Target, the archaeal disulfide bond formation protein DsbA: MNDPTRRAVLASGTALFGAGCLGGSGGDGGGGGGSGSDDTPTLADHPVGQHLAAQPRLGPDPAEATATIVAFEDPSCPRCAAFESTTVPKIRSELVDTGQAAFVVRTVPLVYPWGDPAIHALEATYARDADAFWALFGHYFAEQDAFDADNVLDRTASFLSAETDVDAAGVVADAEAEAYADAVGIDVDAAEAADVSGTPTVFLFRDGQYRTRATGSVSFDLVTRALGL

Starting design, an 87-residue minibinder: MDRELDGAPVRAQILFRNDDGEFVWEVRDARVSYDGDDLVLSYEEEDGEVSLTFTEYELLDGGTFFAYDESNDPDNDHAITARVEVV

Folding the sequences together gives this model.
């Protein structure tokens, strides 16, 4: 009940009373009324939370999870491969499998040219079988050095034929035709709206409230510290 | 907006407050930069550089400043804040 920072609130009020009000023309409700740069929405209102139910997800529904991790990744990104080999296995075993967190992936073509056709193939695969999506997604990182713009779709078909039950030829035909361009665009639009310019970028939410975002070599310790898990 | 901090080498203490208490992560060799109106703290992790973004910061005495996210009120039980000192 008693706020141990009551002194701080009074000091803030005094400072604002003296100086902040004069410099605070940012109090013009018109300019800041919408989603100003200093507004941080809940998951439901955040750009990275739009169309979230349509995205590949591991773990509980974000509405039921203590935490939600939204990761922007590129299959061609070397730092994403590192993230998927070091941090994500711990996220899966410690947070997802325990029911504490939802892990949601959004794919964006930001690094190498072969990532773009791979992302189209991932969306075509996801539309057919979510388990096949996760298998293909992991395959791109596990064998990342083997892929280039000339071979990516042929190698995708070989993997899907060998390791999944999806129509591999159909996936490649859809990727070549960009049949799922709208699904790709949903993730690209979310990344642009959230100012994502590098991968991996993770957005961390606890109880539907934004905690932080981190880009690059995101460690499991950072994730758990930020989420309070 | 004070852009003179852009690219500046800093030391930082990142406070993670959560249900388990408080944890202070000390980073001795970091840099600050700007992404629009946001402050970005960058430092080396085991597998390379990581960046954290803070939407608010306030100057303190002696080249020190306090960074936080508006959604993480500094008095919040789950606040993530950084105390940053220009080297």
């Amino acid at each position: 009940m008693n706020d141990p920072t009551r002194r701080a609130v009074l000091a803030s009020g005094t400072a604002l009373f003296g100086a902040g009000c004069l410099g605070g023309s940012g109090g013009d409700g018109g300019g800041g009324g919408g989603s100003g740069s200093d507004d941080t929405p809940t998951l439901a209102d955040h750009p990275v939370g739009q169309h979230l139910a349509a995205q590949p997800r591991l773990g509980p529904d974000p509405a039921e999870a203590t935490a939600t991790i939204v990761a922007f990744e590129d299959p061609s990104c070397p730092r994403c491969a590192a993230f998927e080999s070091t941090t994500v296995p711990k996220i899966r075993s410690e947070l997802v499998d325990t029911g504490q967190a939802a892990f949601v992936v959004r794919t964006v073509p930001l690094v190498y040219p072969w990532g773009d056709p791979a992302i189209h193939a991932l969306e075509a695969t996801y539309a057919r079988d979510a388990d096949a999506f996760w298998a293909l997604f992991g395959h791109y990182f596990a064998e990342q050095d083997a892929f280039d713009a000339d071979n990516v779709l042929d190698r995708t078909a070989s993997f899907l034929s060998a390791e999944t039950d999806v129509d591999a030829a159909g996936v490649v035909a859809d990727a070549e035709a960009e049949a799922y361009a709208d699904a790709v665009g949903i993730d690209v639009d979310a990344a642009e709206a959230a100012d994502v310019s590098g991968t991996p970028t993770v957005f961390l939410f606890r109880d539907g409230q934004y905690r932080t975002r981190a880009t690059g070599s995101v460690s499991f310790d950072l994730v758990t510290r930020a989420l309070g898990l | 907006m004070d852009r003179e901090l852009d690219g500046a080498p800093v030391r930082a203490q990142i406070l993670f407050r959560n249900d388990d208490g408080e944890f202070v992560w000390e980073v001795r060799d970091a840099r600050v930069s700007y992404d629009g109106d946001d402050l970005v703290l960058s430092y080396e992790e085991e597998d390379g550089e990581v960046s954290l973004t803070f939407t608010e910061y306030e100057l303190l005495d002696g080249g020190t400043f306090f960074a936080y996210d508006e959604s993480n009120d500094p008095d919040n039980d789950h606040a993530i804040t950084a105390r940053v000192e220009v080297v």

The site centers on a target strand, Y210 to T215, the loop after it, and a helix carrying D221, L222, R225 and A226. Binder strand 5 pairs with this edge through backbone hydrogen bonds, from S51 to target T215 and from E49 to target S217. Binder F16, F23, W25, L52 and I80 rest against the helix, while the loop bearing E70 and S71 reaches target D39 and T40.

All structures and binding effects here are computed estimates, still to be confirmed by experiment. Each mutant is built on the incumbent, the best design so far, and residues belong to the binder unless marked as the target's.

The first mutant is D69L, at a loop aspartate that only grazes target Y210. D69L vs. the incumbent in predicted binding: a large advantage to the incumbent. The mutant cannot be placed on the target with confidence, so there are no new contacts to read. So light a contact does not explain the loss, though the loop may need a polar side chain here. D69 stays.

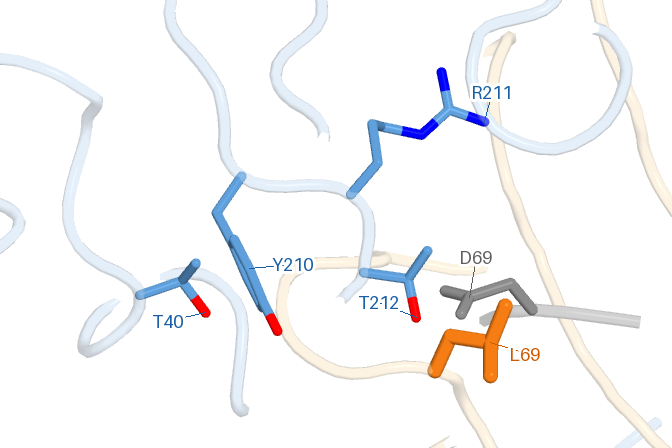
D69L beside target T40, Y210, R211 and T212, with the old side chain gray, the new one orange and the target's residues blue. In every panel, a dashed line is a polar contact in that particular model; the description keeps to bonds found in a majority of the models.

D47N changes a loop residue whose backbone hydrogen-bonds to target S217. Taken on its own, D47N appears to favor binding in the model. The binder shifts, and N47 keeps the backbone bond while adding a hydrogen bond to target T86. E70 leaves the like-charged target D39, and S71 loses target T40. An amide can donate hydrogen bonds where a carboxylate cannot, so the new bond plausibly helps, as may the relief of repulsion. D47N is carried forward.

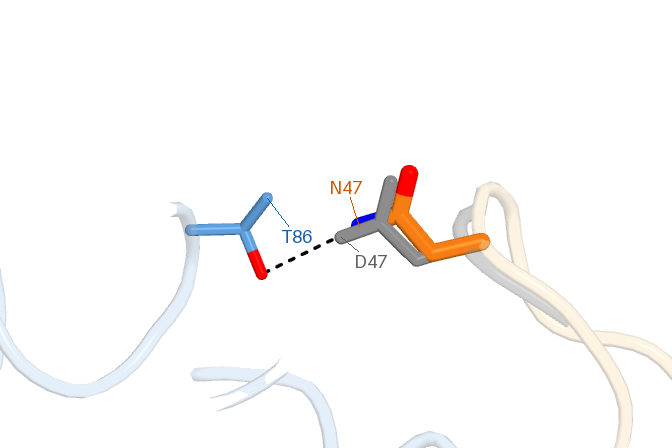
D47N and target T86, with the old binder overlaid on the new pose.

H78I replaces a loop histidine that makes a backbone hydrogen bond to target R211. Relative to the incumbent, H78I is predicted to give a roughly equivalent binder. I78 lies against target R211 in a shifted pose, D69 meets target Y210, and S71 trades target P41 for target T40. These exchanges seem to cancel, suggesting that the imidazole is not essential. H78 is retained.

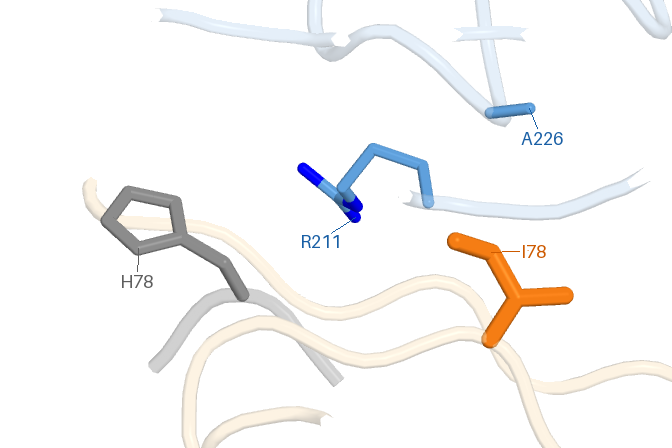
H78I near target R211 and A226, with the old binder overlaid on the new pose.

F16L alters strand 1, where the phenyl ring sits against target L222, R225 and A226. On evaluation, this mutant is expected to bind far more weakly than the incumbent. No reliable pose emerges. Leucine is still hydrophobic, but it probably lacks the reach and flat surface needed to cover this patch of helix. F16 stays.

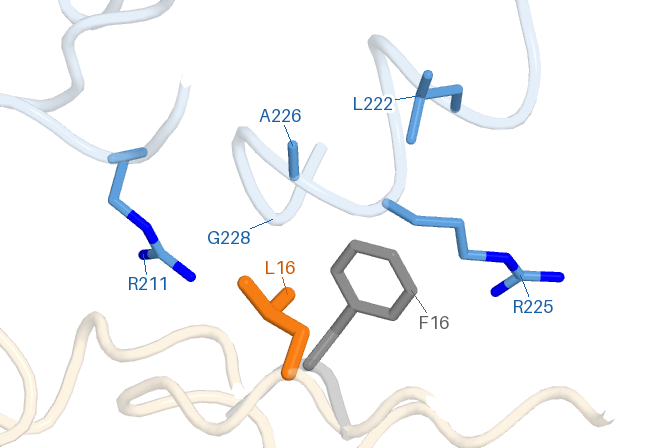
F16L superimposed on the earlier pose, with target R211, L222, R225, A226 and G228.

L59P puts proline at a strand 5 position with no lasting target contact. With L59P, the modelled complex holds about as well as before. P59 also stays off the target, although the pose moves and F66 picks up target L16. Proline often disrupts strands because it lacks a backbone NH, but this position appears to tolerate it. The mutation is not kept.

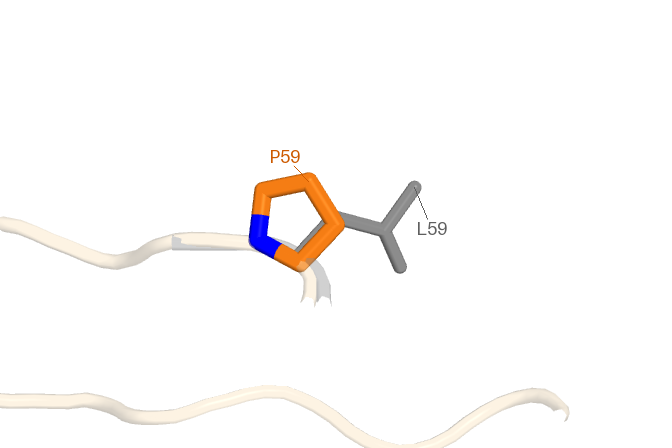
L59P, with the old binder overlaid on the new pose and no target residue near enough to draw.

E45S shortens a strand 4 glutamate that lightly brushes target S217 and S219. E45S vs. the incumbent in computed binding: advantage to the incumbent, by a wide margin. The mutant has no trustworthy placement on the target. The faint original contacts do not account for this, though glutamate's length or charge may matter for seating the binder. E45 stays.

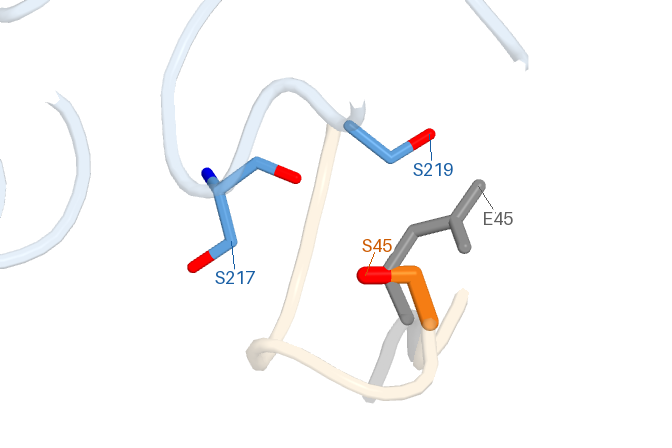
E45S superimposed on the earlier pose, with target S217 and S219.

F23E exchanges a strand 2 aromatic ring, which lies against target R225, for an acid. Taken on its own, F23E appears to favor predicted binding strongly. The pose adjusts, and E23 keeps the contact with target R225 while forming a salt bridge to it. Glutamate likely suits both parts of the arginine, with methylenes to lie along its stem and a carboxylate to pair with its positive tip. The incumbent is now D47N+F23E.

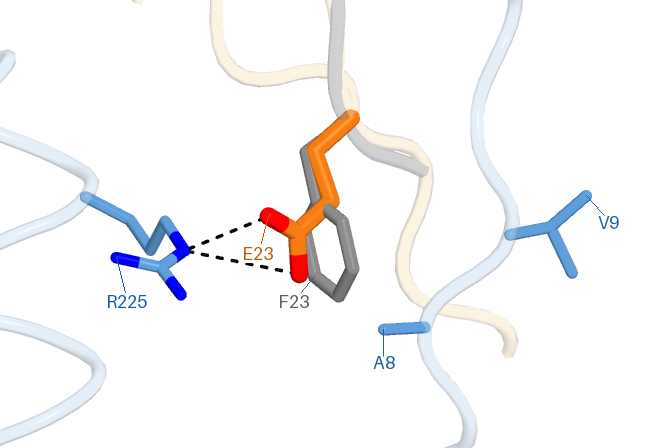
F23E with target A8, V9 and R225, the old binder overlaid on the new pose.

D75E lengthens a loop acid that has no persistent contact with the target. Relative to the incumbent, D75E makes an about equally good binder in the prediction. E75 likewise finds no partner, while elsewhere E26 comes against target V9. Keeping the same charge away from the interface presumably changes little. D75 is retained.

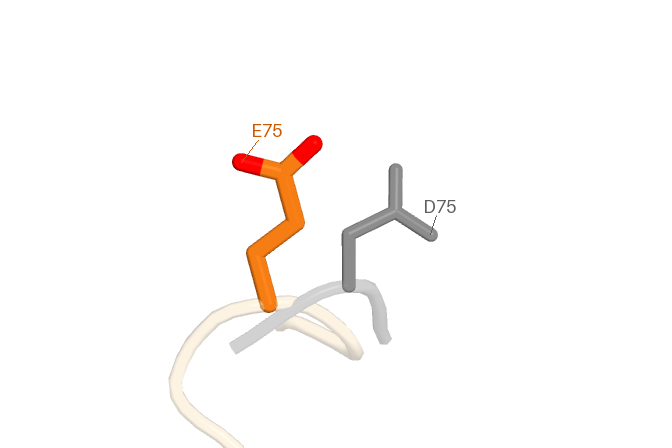
D75E, with no target residue close enough to show.

R83E reverses a charge on strand 7, where the arginine has no regular target partner. Once evaluated, this mutant is predicted to bind about as strongly as the incumbent. E83 skims target L16, F17 and L22, and in the shifted pose N18 and N72 hydrogen-bond to the backbones of target R225 and R211, respectively. An acid probably has little to offer those hydrophobic neighbors, and the added bonds bring no evident net gain. R83 stays.

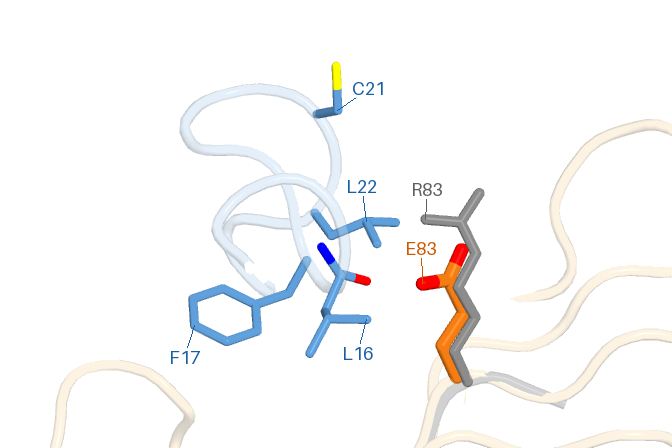
R83E near target L16, F17, C21 and L22.

I80Y enlarges a strand 7 residue nestled against target T212 and A226. Owing to I80Y, the modelled complex weakens greatly. Y80 touches and hydrogen-bonds to target T212 but loses target A226. The binder shifts, E45 and N47 gain packing with target S219 and T86, and F16 comes off target L222. The ring seems too bulky for the space between strand and helix, and the new contacts apparently cannot repay the lost hydrophobic fit. I80 stays.

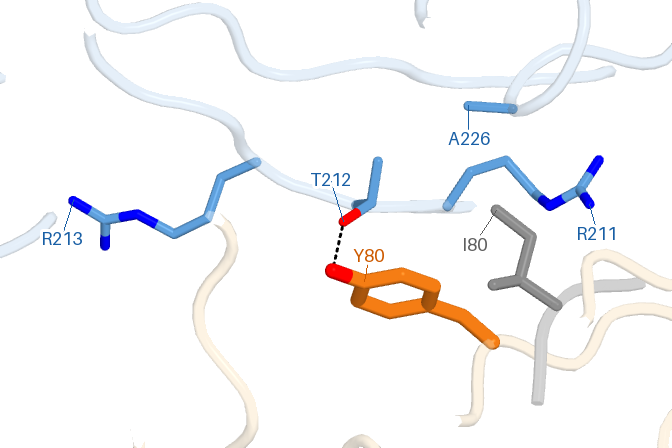
I80Y among target R211, T212, R213 and A226.

V24F+E70Q changes two residues that engage the target through their backbones: V24 on strand 2 pairs with target V9, and loop residue E70 hydrogen-bonds to target T40. V24F+E70Q vs. the incumbent in predicted binding: advantage to the incumbent. Both bonds survive, and F24 adds packing with target V9 and T14, but the pose moves and G48 loses its backbone bond to target S217. That loss may contribute, though neither mutation can be singled out. Both are dropped.

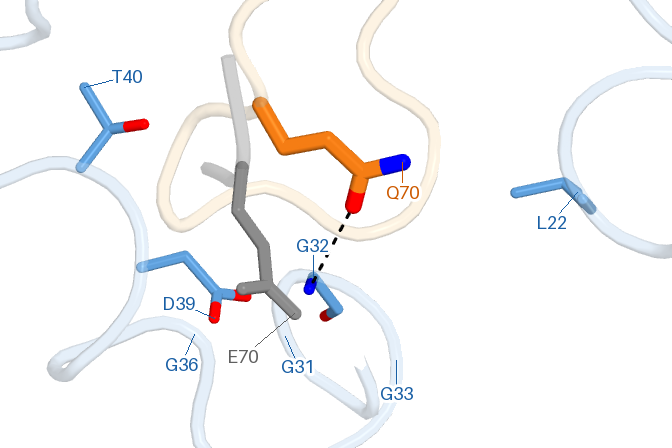
E70Q with target L22, G31, G32, G33, G36, D39 and T40.

D69A trims the loop aspartate, which in this incumbent rests against target T40 and Y210. Taken on its own, D69A appears to disfavor binding in the model. A69 gives up both contacts and only grazes target R211, while the binder shifts and Y57 meets target G33. A methyl group is probably too small, and perhaps too nonpolar, to hold the loop against the tyrosine. The incumbent stands.

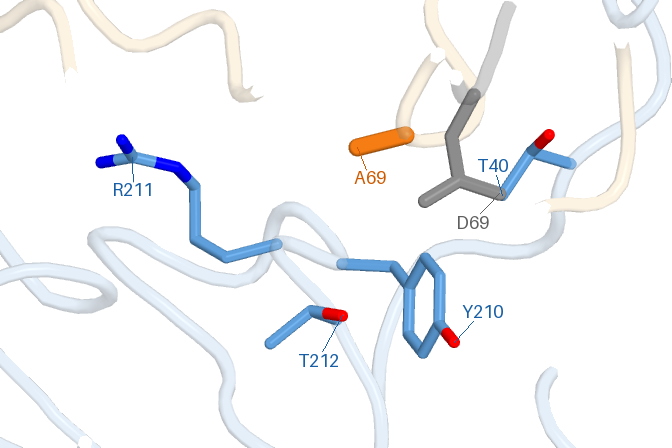
D69A beside target T40, Y210, R211 and T212.

D69T swaps the same aspartate, next to target T40 and Y210, for a neutral polar residue. Relative to the incumbent, D69T yields a binder of much the same computed strength. T69 keeps the contact with target Y210, and N72 gains one with target D39. Modest size and polarity seem to matter here more than the negative charge itself. With no gain, D69T is set aside.

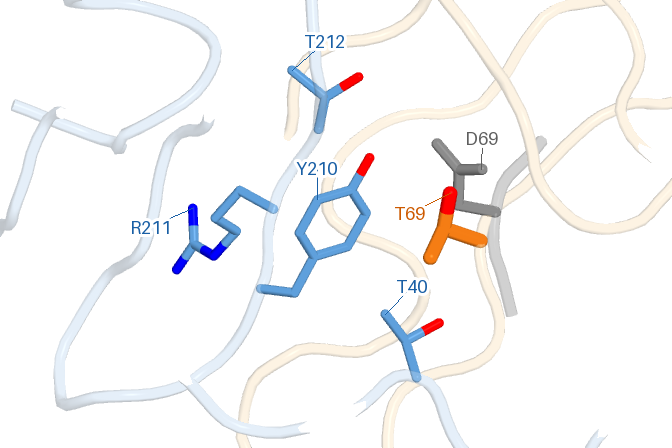
D69T beside target T40, Y210, R211 and T212.

D69R introduces a long, positive side chain where the aspartate meets target T40 and Y210. On evaluation, this mutant is expected to bind more weakly than the incumbent. R69 still touches target Y210, but the pose changes, bringing E44 against target T5 and R28 near the like-charged target R7. Arginine may be too long for this spot, and the distant repulsion could add to the cost. D69 is retained.

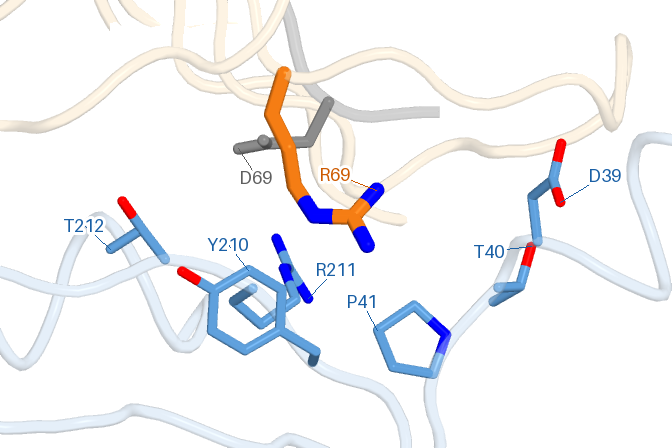
D69R with target D39, T40, P41, Y210, R211 and T212.

L15I+D73T alters strand 1, where L15 leans on target F17, and a loop, where D73 just reaches target Q209. Owing to L15I+D73T, the predicted complex strengthens. I15 stays on target F17, and T73 has no sustained contact. In the shifted pose D69 hydrogen-bonds to target Y210, E45 settles against target S219 and N47 against target T86. G48 loses its bond to target S217, and T53 leaves target R213. The benefit may come from this reseating, but it cannot be assigned to either mutation. Both are carried forward.

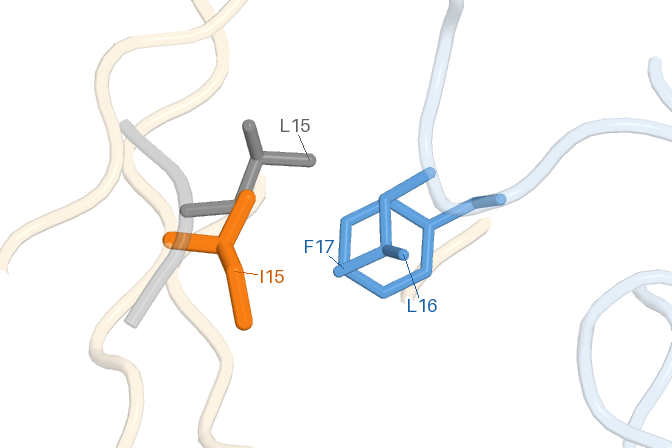
L15I beside target L16 and F17.

R28E reverses the charge of a loop residue that pairs backbone to backbone with target T5 and sits near the positive target R7. R28E vs. the incumbent in predicted binding: essentially a tie. The repulsion goes, but so does the backbone bond, leaving E28 in only faint contact with target T5. The two effects may offset each other. R28 stays.

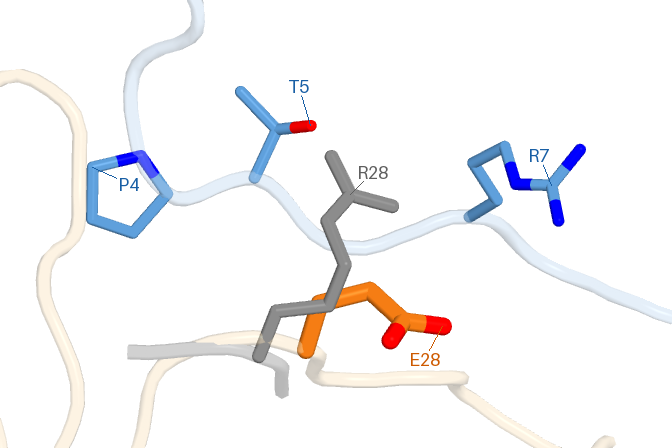
R28E near target P4, T5 and R7.

The best design overall is L15I+F23E+D47N+D73T: MDRELDGAPVRAQIIFRNDDGEEVWEVRDARVSYDGDDLVLSYEEENGEVSLTFTEYELLDGGTFFAYDESNTPDNDHAITARVEVV

It is predicted to bind far better than the starting design, and its interface is modelled with confidence.

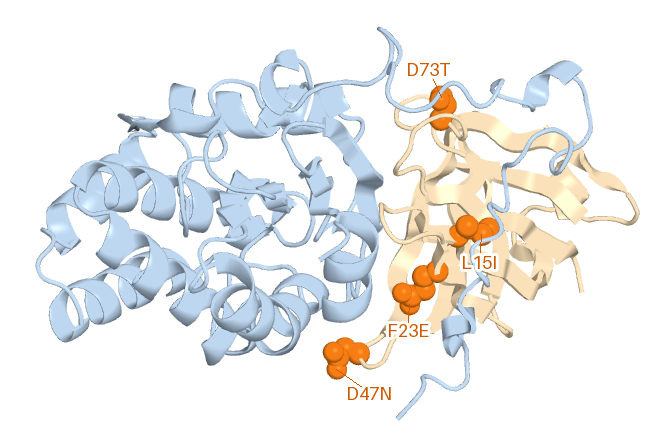
The final complex, with the target pale blue, the binder pale orange and the side chains that differ from the start as orange spheres.

The predictions favor a binder that offers this target two strand edges. On strand 5, E49 and S51 pair with target S217 and T215. Along strand 2 and just beyond it, E22, V24, E26 and R28 pair with target A11, V9, R7 and T5. Hydrophobic F16, W25, L52 and I80 cover the target helix, and I15 and F66 meet target F17. On the evidence of one substitution each, position 16 prefers an aromatic ring and position 80 a compact aliphatic side chain. W25 and L52 are untested, so their importance is inferred from contacts alone.

Around that core, the predictions favor matched polar groups: an acid at 23 for target R225, an amide at 47 for target T86, and a short polar residue, aspartate or threonine, at 69 beside target Y210. Glutamate is preferred at 45, where in the final model it forms a salt bridge with target R6 and a hydrogen bond with target S219. I15 and T73 are supported only as a pair.

The changes to avoid are shrinking F16 or E45, putting a bulky ring at 80, placing a nonpolar or long basic residue at 69, and the combination V24F+E70Q. The mutations tried at 59, 75 and 83, off the main interface, leave predicted binding about where it was. New contacts alone do not ensure a gain, and they seem to help most when the hydrophobic fit on the target helix is preserved.